A nanobody against a phage gp6-like head-tail connector protein

The binder covered a largely hydrophobic, helical surface near the C-terminus of its target, a phage gp6-like head-tail connector protein from Alphaproteobacteria. Neighbouring loops bordered this patch with more nonpolar side chains and an arginine.

Target sequence: MLAPVRTAAPETTPVDLDAVKKHCRVDFADDDNLLAALIAAATDHLDGYAGILGRALITQTWQQDFAGFDDVMRLPLAPCQSISAVSYYDGDNAEQTLNSSIYALRADALGPYMTLAPDQSWPGTYNREDAVSITYVAGYGAAAAVPQAIKQAILLMIAHWYENRETTLVGASVADLPMGAAWLLAPYRRVGL

Starting nanobody: QVQLVESGGRLVQTGGSLRLSCAASGDTFSRYEMGWFRQAPGKEREFVAAISWSGDSTYYADSVAGRFTISRDNAKNTVALQMNSLKPEDTAIYYCAALNKSEYSKLPFYWGQGTQVTVSS

Modelled complex:
Amino acid sequence: MLAPVRTAAPETTPVDLDAVKKHCRVDFADDDNLLAALIAAATDHLDGYAGILGRALITQTWQQDFAGFDDVMRLPLAPCQSISAVSYYDGDNAEQTLNSSIYALRADALGPYMTLAPDQSWPGTYNREDAVSITYVAGYGAAAAVPQAIKQAILLMIAHWYENRETTLVGASVADLPMGAAWLLAPYRRVGL
Amino acid sequence: QVQLVESGGRLVQTGGSLRLSCAASGDTFSRYEMGWFRQAPGKEREFVAAISWSGDSTYYADSVAGRFTISRDNAKNTVALQMNSLKPEDTAIYYCAALNKSEYSKLPFYWGQGTQVTVSS
Repeated sequence: MLAPVRTAAPETTPVDLDAVKKHCRVDFADDDNLLAALIAAATDHLDGYAGILGRALITQTWQQDFAGFDDVMRLPLAPCQSISAVSYYDGDNAEQTLNSSIYALRADALGPYMTLAPDQSWPGTYNREDAVSITYVAGYGAAAAVPQAIKQAILLMIAHWYENRETTLVGASVADLPMGAAWLLAPYRRVGL
Repeated sequence: QVQLVESGGRLVQTGGSLRLSCAASGDTFSRYEMGWFRQAPGKEREFVAAISWSGDSTYYADSVAGRFTISRDNAKNTVALQMNSLKPEDTAIYYCAALNKSEYSKLPFYWGQGTQVTVSS
């Protein structure tokens, strides 16, 4: 399965600056740029394909390529809200758009997948590794919909980095999880992908 | 490949106390952070408490903070959860869990089989 590509980034973060300042007990503005950078770093550590959870947090759009149609076509990021488009290369290697009536979005214990809708059949495809592309909307929704345990883990990560800021570089280079964050995140890590 | 066995779950009255224990074997215990999760019927498994490999640091879910105490005995390879002021909302299967500190980036947890705690009114 080829690497997924993000086609629309989230428009906000799971926690905002005010929440972070309250958690860290910061009542001044001098460190606002640092704290914003730490929000981005903590979010990037967890969110999306490069994150450690196998999840999208805030609503975002991803594309996954497949070598062909199958009974179960797993999407790498959960939760999946919808499939927005499916394209494929037909037997003449011409790009086509698949009618949404042909497929269905389902989820099981392993996560979201695309499958064939009742009484439908897959079209033929050209023999190539990216013969089918699924574009899907992933994430919990807006910040209020993100599980509180994940938001708390982000706050703990930021507080940890902020308290150790003499050794912390601004950006995403620090990946050390504090103990509380690791334990809060454990139920949300997807395995078997 | 640490193996975990919980014990101590039983029926207790609201306001009562209970101590859960978890015995670890099959690897060096001091390499592991230890913790407890619980799962009530129809709900997802939720974090309860964790303790660092040395015992120097603890972390508690807000719902249990001040009522529950996690401790460990590295000489006996055990972790315990002292539960005080129990409420019906604490009714759940309690799972012991272990995390090797060197594997944080993958969050690989080893799980026990669980022990049932029931708090009656």

Structures and changes in binding were all computed, and none was measured. Residues are numbered sequentially along each chain, without an antibody numbering scheme.

Initially, binder residues Glu33, Phe37, Phe47, Ala50, Ala97, Leu99 and Phe109 surrounded target Trp183. Binder Tyr59 lay against target Leu156, Gly180 and Leu184, while CDR3 reached target Leu177, Ala182 and Arg189. Each variant was made from and compared with the current lead, the best design up to that point.

1. A50L, in CDR2, gave a poorer predicted binder. Alanine had touched target Trp183, and leucine also reached Met179. Binder Phe37 and Trp111 picked up target Ala186, but binder Tyr59 lost target Leu184. The larger side chain may have displaced its neighbours, offsetting the added hydrophobic contact.

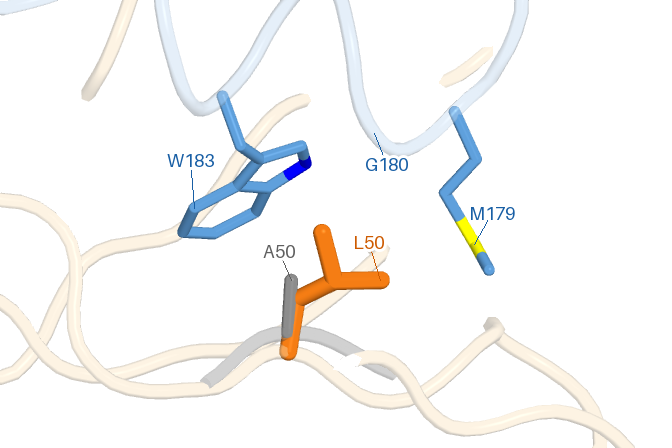
A50L near target Met179, Gly180 and Trp183, with the old side chain gray, the new one orange and target residues blue. Throughout, dashed lines are the polar contacts of just the one model drawn; the description keeps to bonds found in a majority of the models.

2. S57R left predicted binding about the same. This CDR2 serine had only grazed target Met179, whereas arginine rested against it. A flexible side chain at the rim, with no acidic partner, probably had little to offer. The starting design remained the current lead.

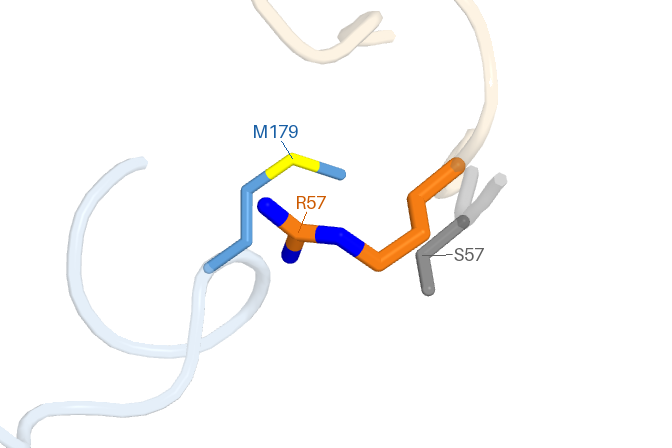
S57R beside target Met179.

3. S105D, in CDR3, was predicted to boost binding. Serine had made no lasting contact, and aspartate merely brushed target Val174, so the contacts did not explain the gain. An effect on loop shape or overall charge was possible. The variant became the current lead.

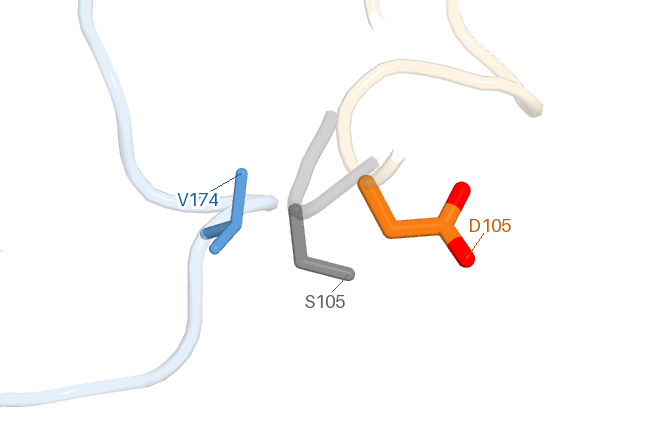
S105D beside target Val174.

4. Y59H/A98Y was expected to hurt binding greatly. No reliable pose emerged, leaving the new contacts unknown. Tyr59 in CDR2 had spanned target Leu156, Gly180 and Leu184, while Ala98 in CDR3 had skimmed Trp183. The smaller, more polar histidine may have covered the leucines poorly, or the new tyrosine may have crowded the loop base.

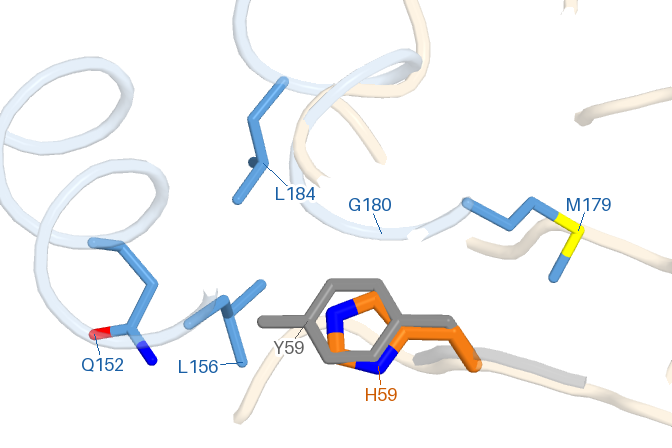
Y59H, laid onto the earlier design's pose, near target Leu156, Gly180 and Leu184.

5. E33H/Y59N/L107Y produced a much poorer predicted binder, which could not be placed confidently. Glu33 in CDR1 had touched target Met179 and hydrogen-bonded to Trp183. Leu107 in CDR3 had contacted target Ala182, Leu185, Ala186 and Arg189. With Tyr59 also replaced, separate parts of the interface changed together, and no single substitution could be blamed.

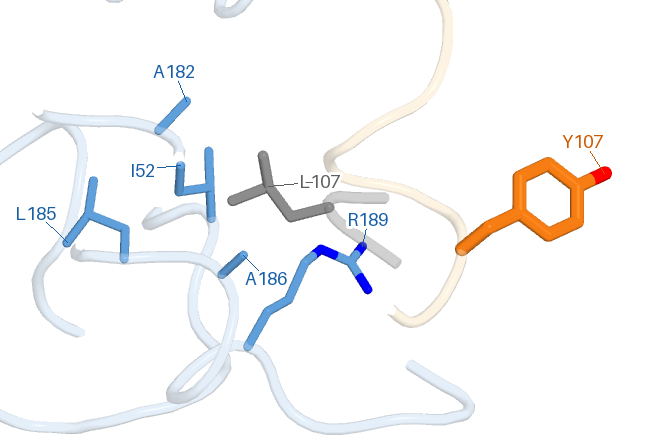
L107Y, laid onto the earlier design's pose, near target Ala182, Leu185, Ala186 and Arg189.

6. Y59M/L107Y was predicted to diminish binding sharply. Met59 kept target Gly180 and Leu184 but missed Leu156. Tyr107 traded target Ala182, Leu185 and Ala186 for Ile52 and Leu177, staying against Arg189 with a backbone hydrogen bond. Binder Tyr104 lost target Leu177 and Ala182. Both replacements retained hydrophobic character, so shape seemed to matter too.

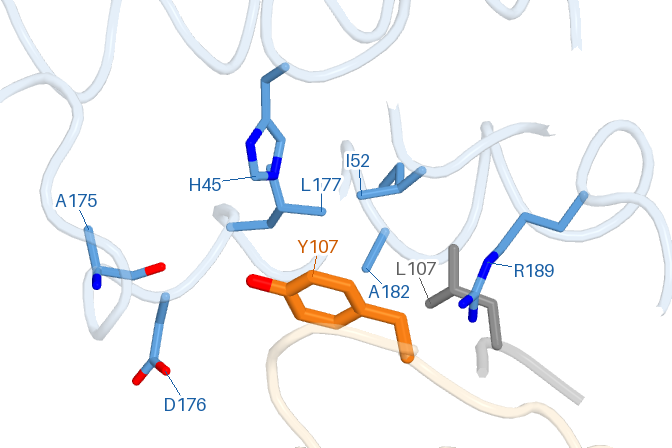
L107Y among target Ile52, Leu177, Ala182 and Arg189.

7. E33I alone made a far poorer predicted binder, with no dependable pose. Glutamate had lain against target Met179 and Trp183 and could accept a hydrogen bond from the indole NH. Isoleucine cannot, and it branches close to the backbone. The result suggested that this hydrophobic patch needed a well-placed polar partner.

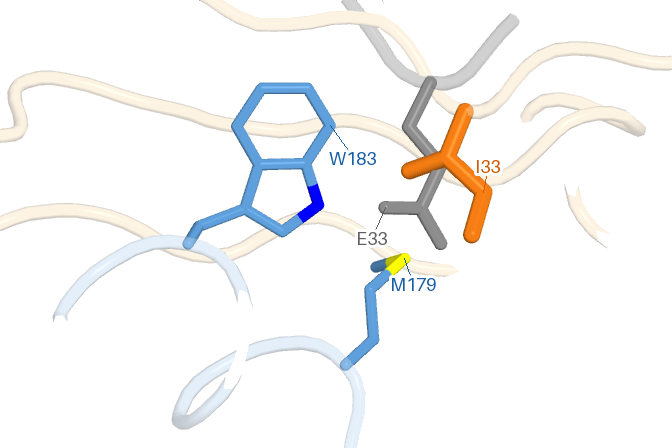
E33I beside target Met179 and Trp183.

8. S57R/Y104F was expected to hurt binding. Arg57 again lay on target Met179. In CDR3, Tyr104 had contacted target Leu177 and Ala182, but phenylalanine moved to Ala186 and Arg189, with a backbone hydrogen bond to the latter. Binder Leu107 lost target Ala182, Leu185 and Ala186. Since S57R had been neutral earlier, removing the hydroxyl and rearranging the loop seemed the likelier cause.

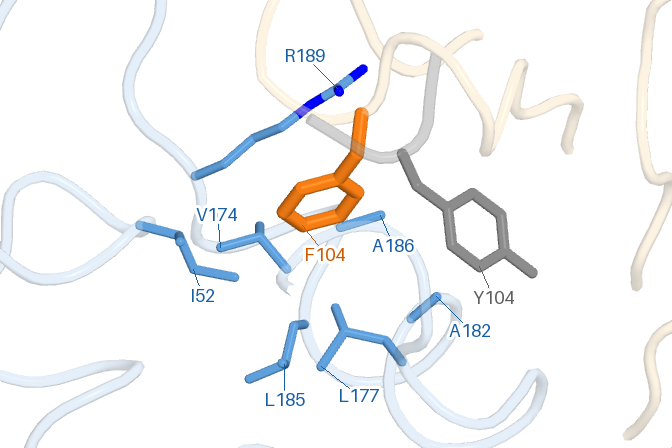
Y104F near target Leu177, Ala182, Ala186 and Arg189.

9. For G35S/L99P/L107S, predicted binding fell steeply, and the pose was uncertain. Gly35 in CDR1 had grazed target Trp183, Leu99 in CDR3 had pressed against it, and Leu107 had covered the stretch from target Ala182 to Arg189. Added bulk at 35, a constrained backbone at 99 or lost nonpolar surface at 107 could each have contributed.

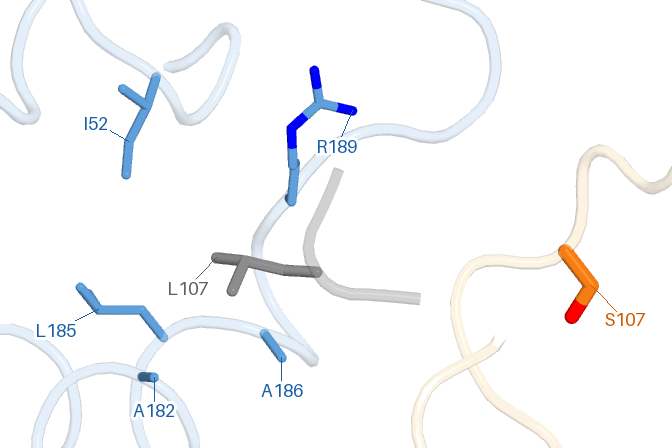
L107S, laid onto the earlier design's pose, near target Ala182, Leu185, Ala186 and Arg189.

10. T28D/W53T/L99R was a better predicted binder. Positions 28 in CDR1 and 53 in CDR2 made no steady contact before or after. Arg99 kept leucine's contact with target Trp183 and added Ala182, plausibly through its longer aliphatic stem. Binder Phe37 gained target Ala186, while binder Leu107 lost it and Tyr104 left target Leu177 and Ala182. The variant could not apportion credit, and all three substitutions entered the current lead.

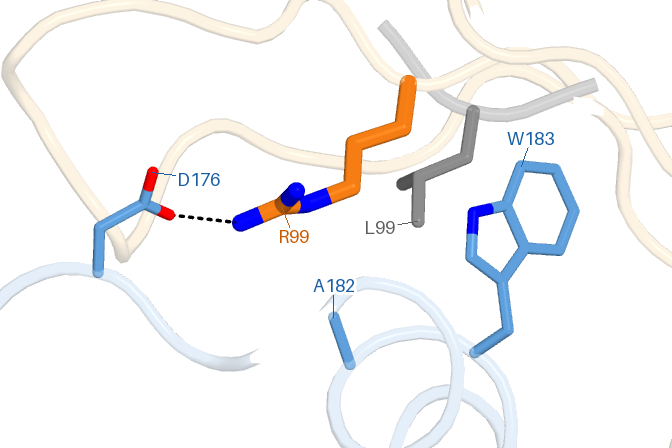
L99R near target Asp176, Ala182 and Trp183.

11. Y59N/L107V was predicted to diminish binding. Asn59 retained only target Gly180, losing Leu156 and Leu184. Leu107 in the current lead had made a backbone hydrogen bond to target Arg189, which valine scarcely reached. Both replacements were shorter and probably left the ends of the site less well covered.

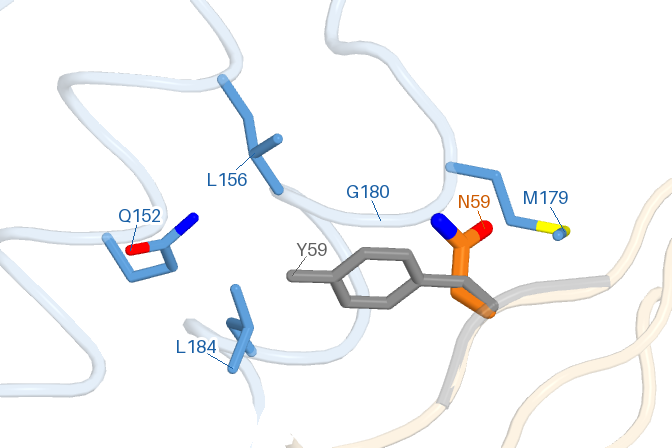
Y59N near target Leu156, Gly180 and Leu184.

12. A50R/L107E/F109K was expected to hurt badly. It yielded no trustworthy pose. Ala50 had touched target Met179 and Trp183, Leu107 had bonded through its backbone to Arg189, and Phe109 in CDR3 had covered Trp183 and Ala186. Bringing three charges onto a mostly nonpolar surface probably carried a heavy desolvation cost.

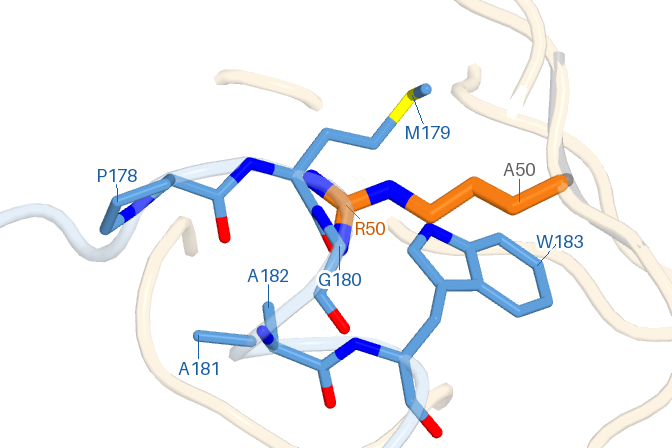
A50R, laid onto the earlier design's pose, near target Met179, Gly180 and Trp183.

13. With Y59K/R99F, the nanobody became a much poorer predicted binder. Lys59 touched target Gly180 but neither Leu156 nor Leu184, while Phe99 preserved arginine's contacts with Ala182 and Trp183. Binder Tyr104 gained target Asp176 and Leu177, and binder Trp111 gained target Ala186, without compensating. The lost contacts pointed toward position 59, although neither substitution was isolated.

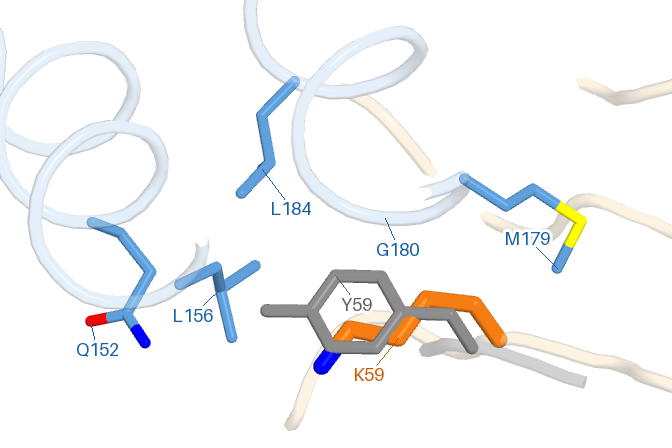
Y59K near target Leu156, Gly180 and Leu184.

14. K106P/P108K, both in CDR3, was expected to help binding. Lys106 had touched target Ile52, whereas proline lay against Leu177. Pro108 had grazed target Arg189, and lysine there made no steady contact. Binder Asp105 now formed a salt bridge with target Arg189. Moving the proline may have reshaped the loop to favor this charge pairing. Both substitutions were carried into the current lead.

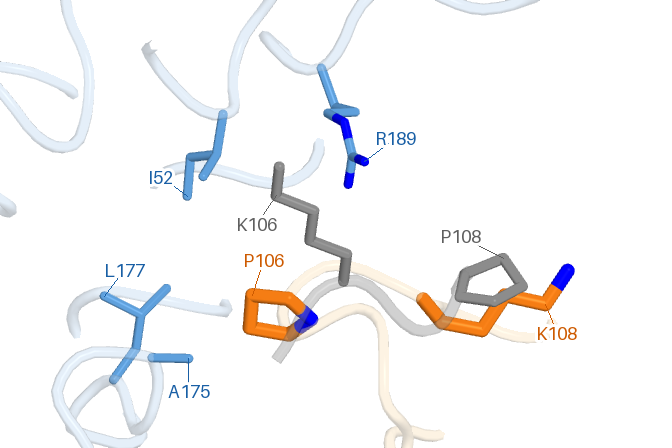
K106P/P108K near target Ile52, Leu177 and Arg189.

15. L107D/F109M gave a poorer predicted binder. Leu107 had nestled among target Ile52, Leu177, Ala182, Leu185 and Arg189. Aspartate kept only Arg189, forming a salt bridge as binder Asp105 lost its own. Met109 retained target Trp183 and Ala186 but lost Ala182. Binder Arg99 also lost target Ala182, and Phe37 lost target Ala186. The variant apparently sacrificed hydrophobic packing merely to exchange one salt bridge for another.

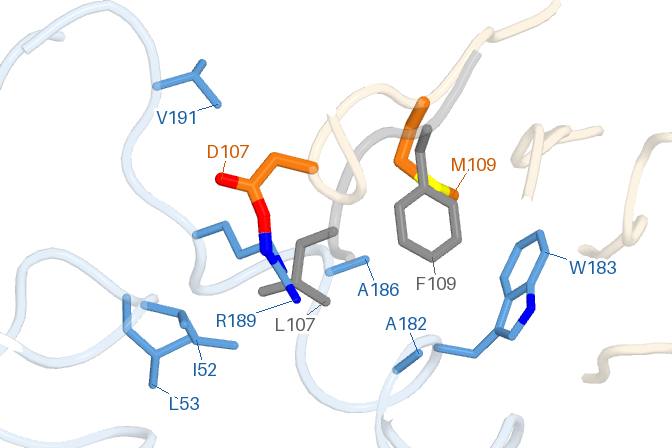
L107D/F109M near target Ile52, Ala182, Trp183, Ala186 and Arg189.

16. R99L, a return to the starting residue, was predicted to diminish binding. Leucine still touched target Trp183 but no longer Ala182, and binder Ala50 lost target Met179. This isolated a benefit of arginine over leucine in this background, perhaps from its reach or from its charge beside the indole ring.

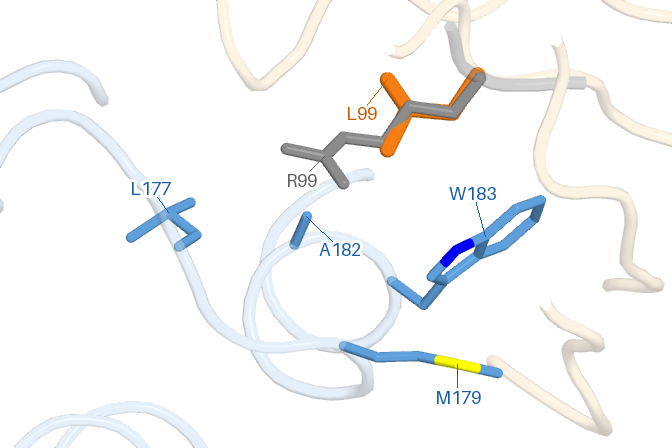
R99L near target Met179, Ala182 and Trp183.

17. R99Y/E103L/D105S, all in CDR3, was expected to hurt binding. Tyr99 kept target Ala182 and Trp183, and position 103 stayed off the target, but Ser105 gave up the salt bridge to Arg189. Binder Pro106 gained a backbone hydrogen bond to target Arg189 and Trp111 touched target Ala186, while Ala50 lost target Met179. Losing the charge pair was a plausible cause, though not separable from the other changes.

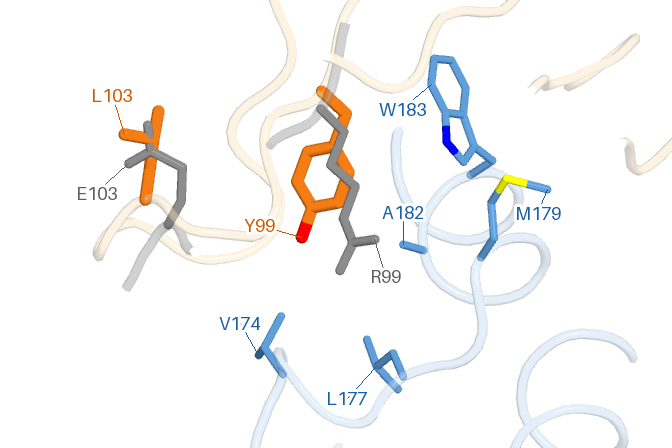
R99Y/E103L near target Val174, Leu177, Ala182 and Trp183.

The best design overall was variant 14, carrying T28D/W53T/L99R/S105D/K106P/P108K. It was a far better predicted binder than the starting nanobody, and its interface was modelled with confidence.

Final nanobody: QVQLVESGGRLVQTGGSLRLSCAASGDDFSRYEMGWFRQAPGKEREFVAAISTSGDSTYYADSVAGRFTISRDNAKNTVALQMNSLKPEDTAIYYCAARNKSEYDPLKFYWGQGTQVTVSS

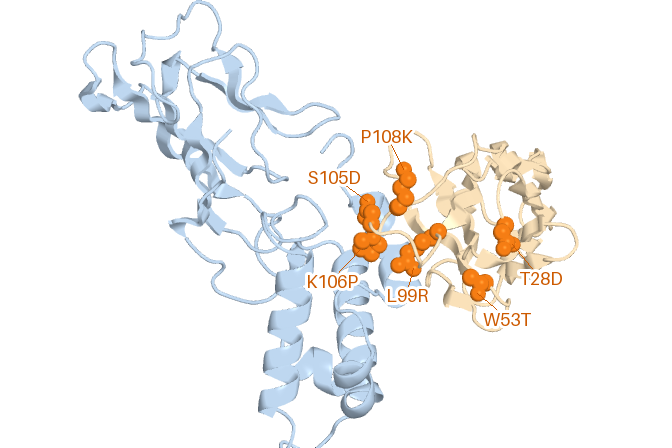
The final complex, with the target pale blue, the binder pale orange and side chains that differ from the start as orange spheres.

The predictions favored enclosing target Trp183 with aromatic binder residues at 37, 47 and 109, small alanines at 50 and 97, and a hydrogen-bonding glutamate at 33. Of these, only 33 and 50 were changed singly. Arginine at 99, reaching target Ala182 as well, was preferred to leucine.

On one flank, they favored binder Tyr59 across target Leu156, Gly180 and Leu184. On the other, they favored binder Leu107 among target Ile52, Leu177, Ala182 and Leu185, with Pro106 against target Leu177 and Asp105 paired with target Arg189. Every variant replacing Tyr59 or Leu107 fared worse, although each carried other substitutions too.

The predictions argued against extra bulk at binder position 50, loss of the polar partner at 33, and charges in place of the nonpolar residues at the centre. New contacts were not enough in themselves: the favored designs kept the packing around target Trp183, with the salt bridge at the rim.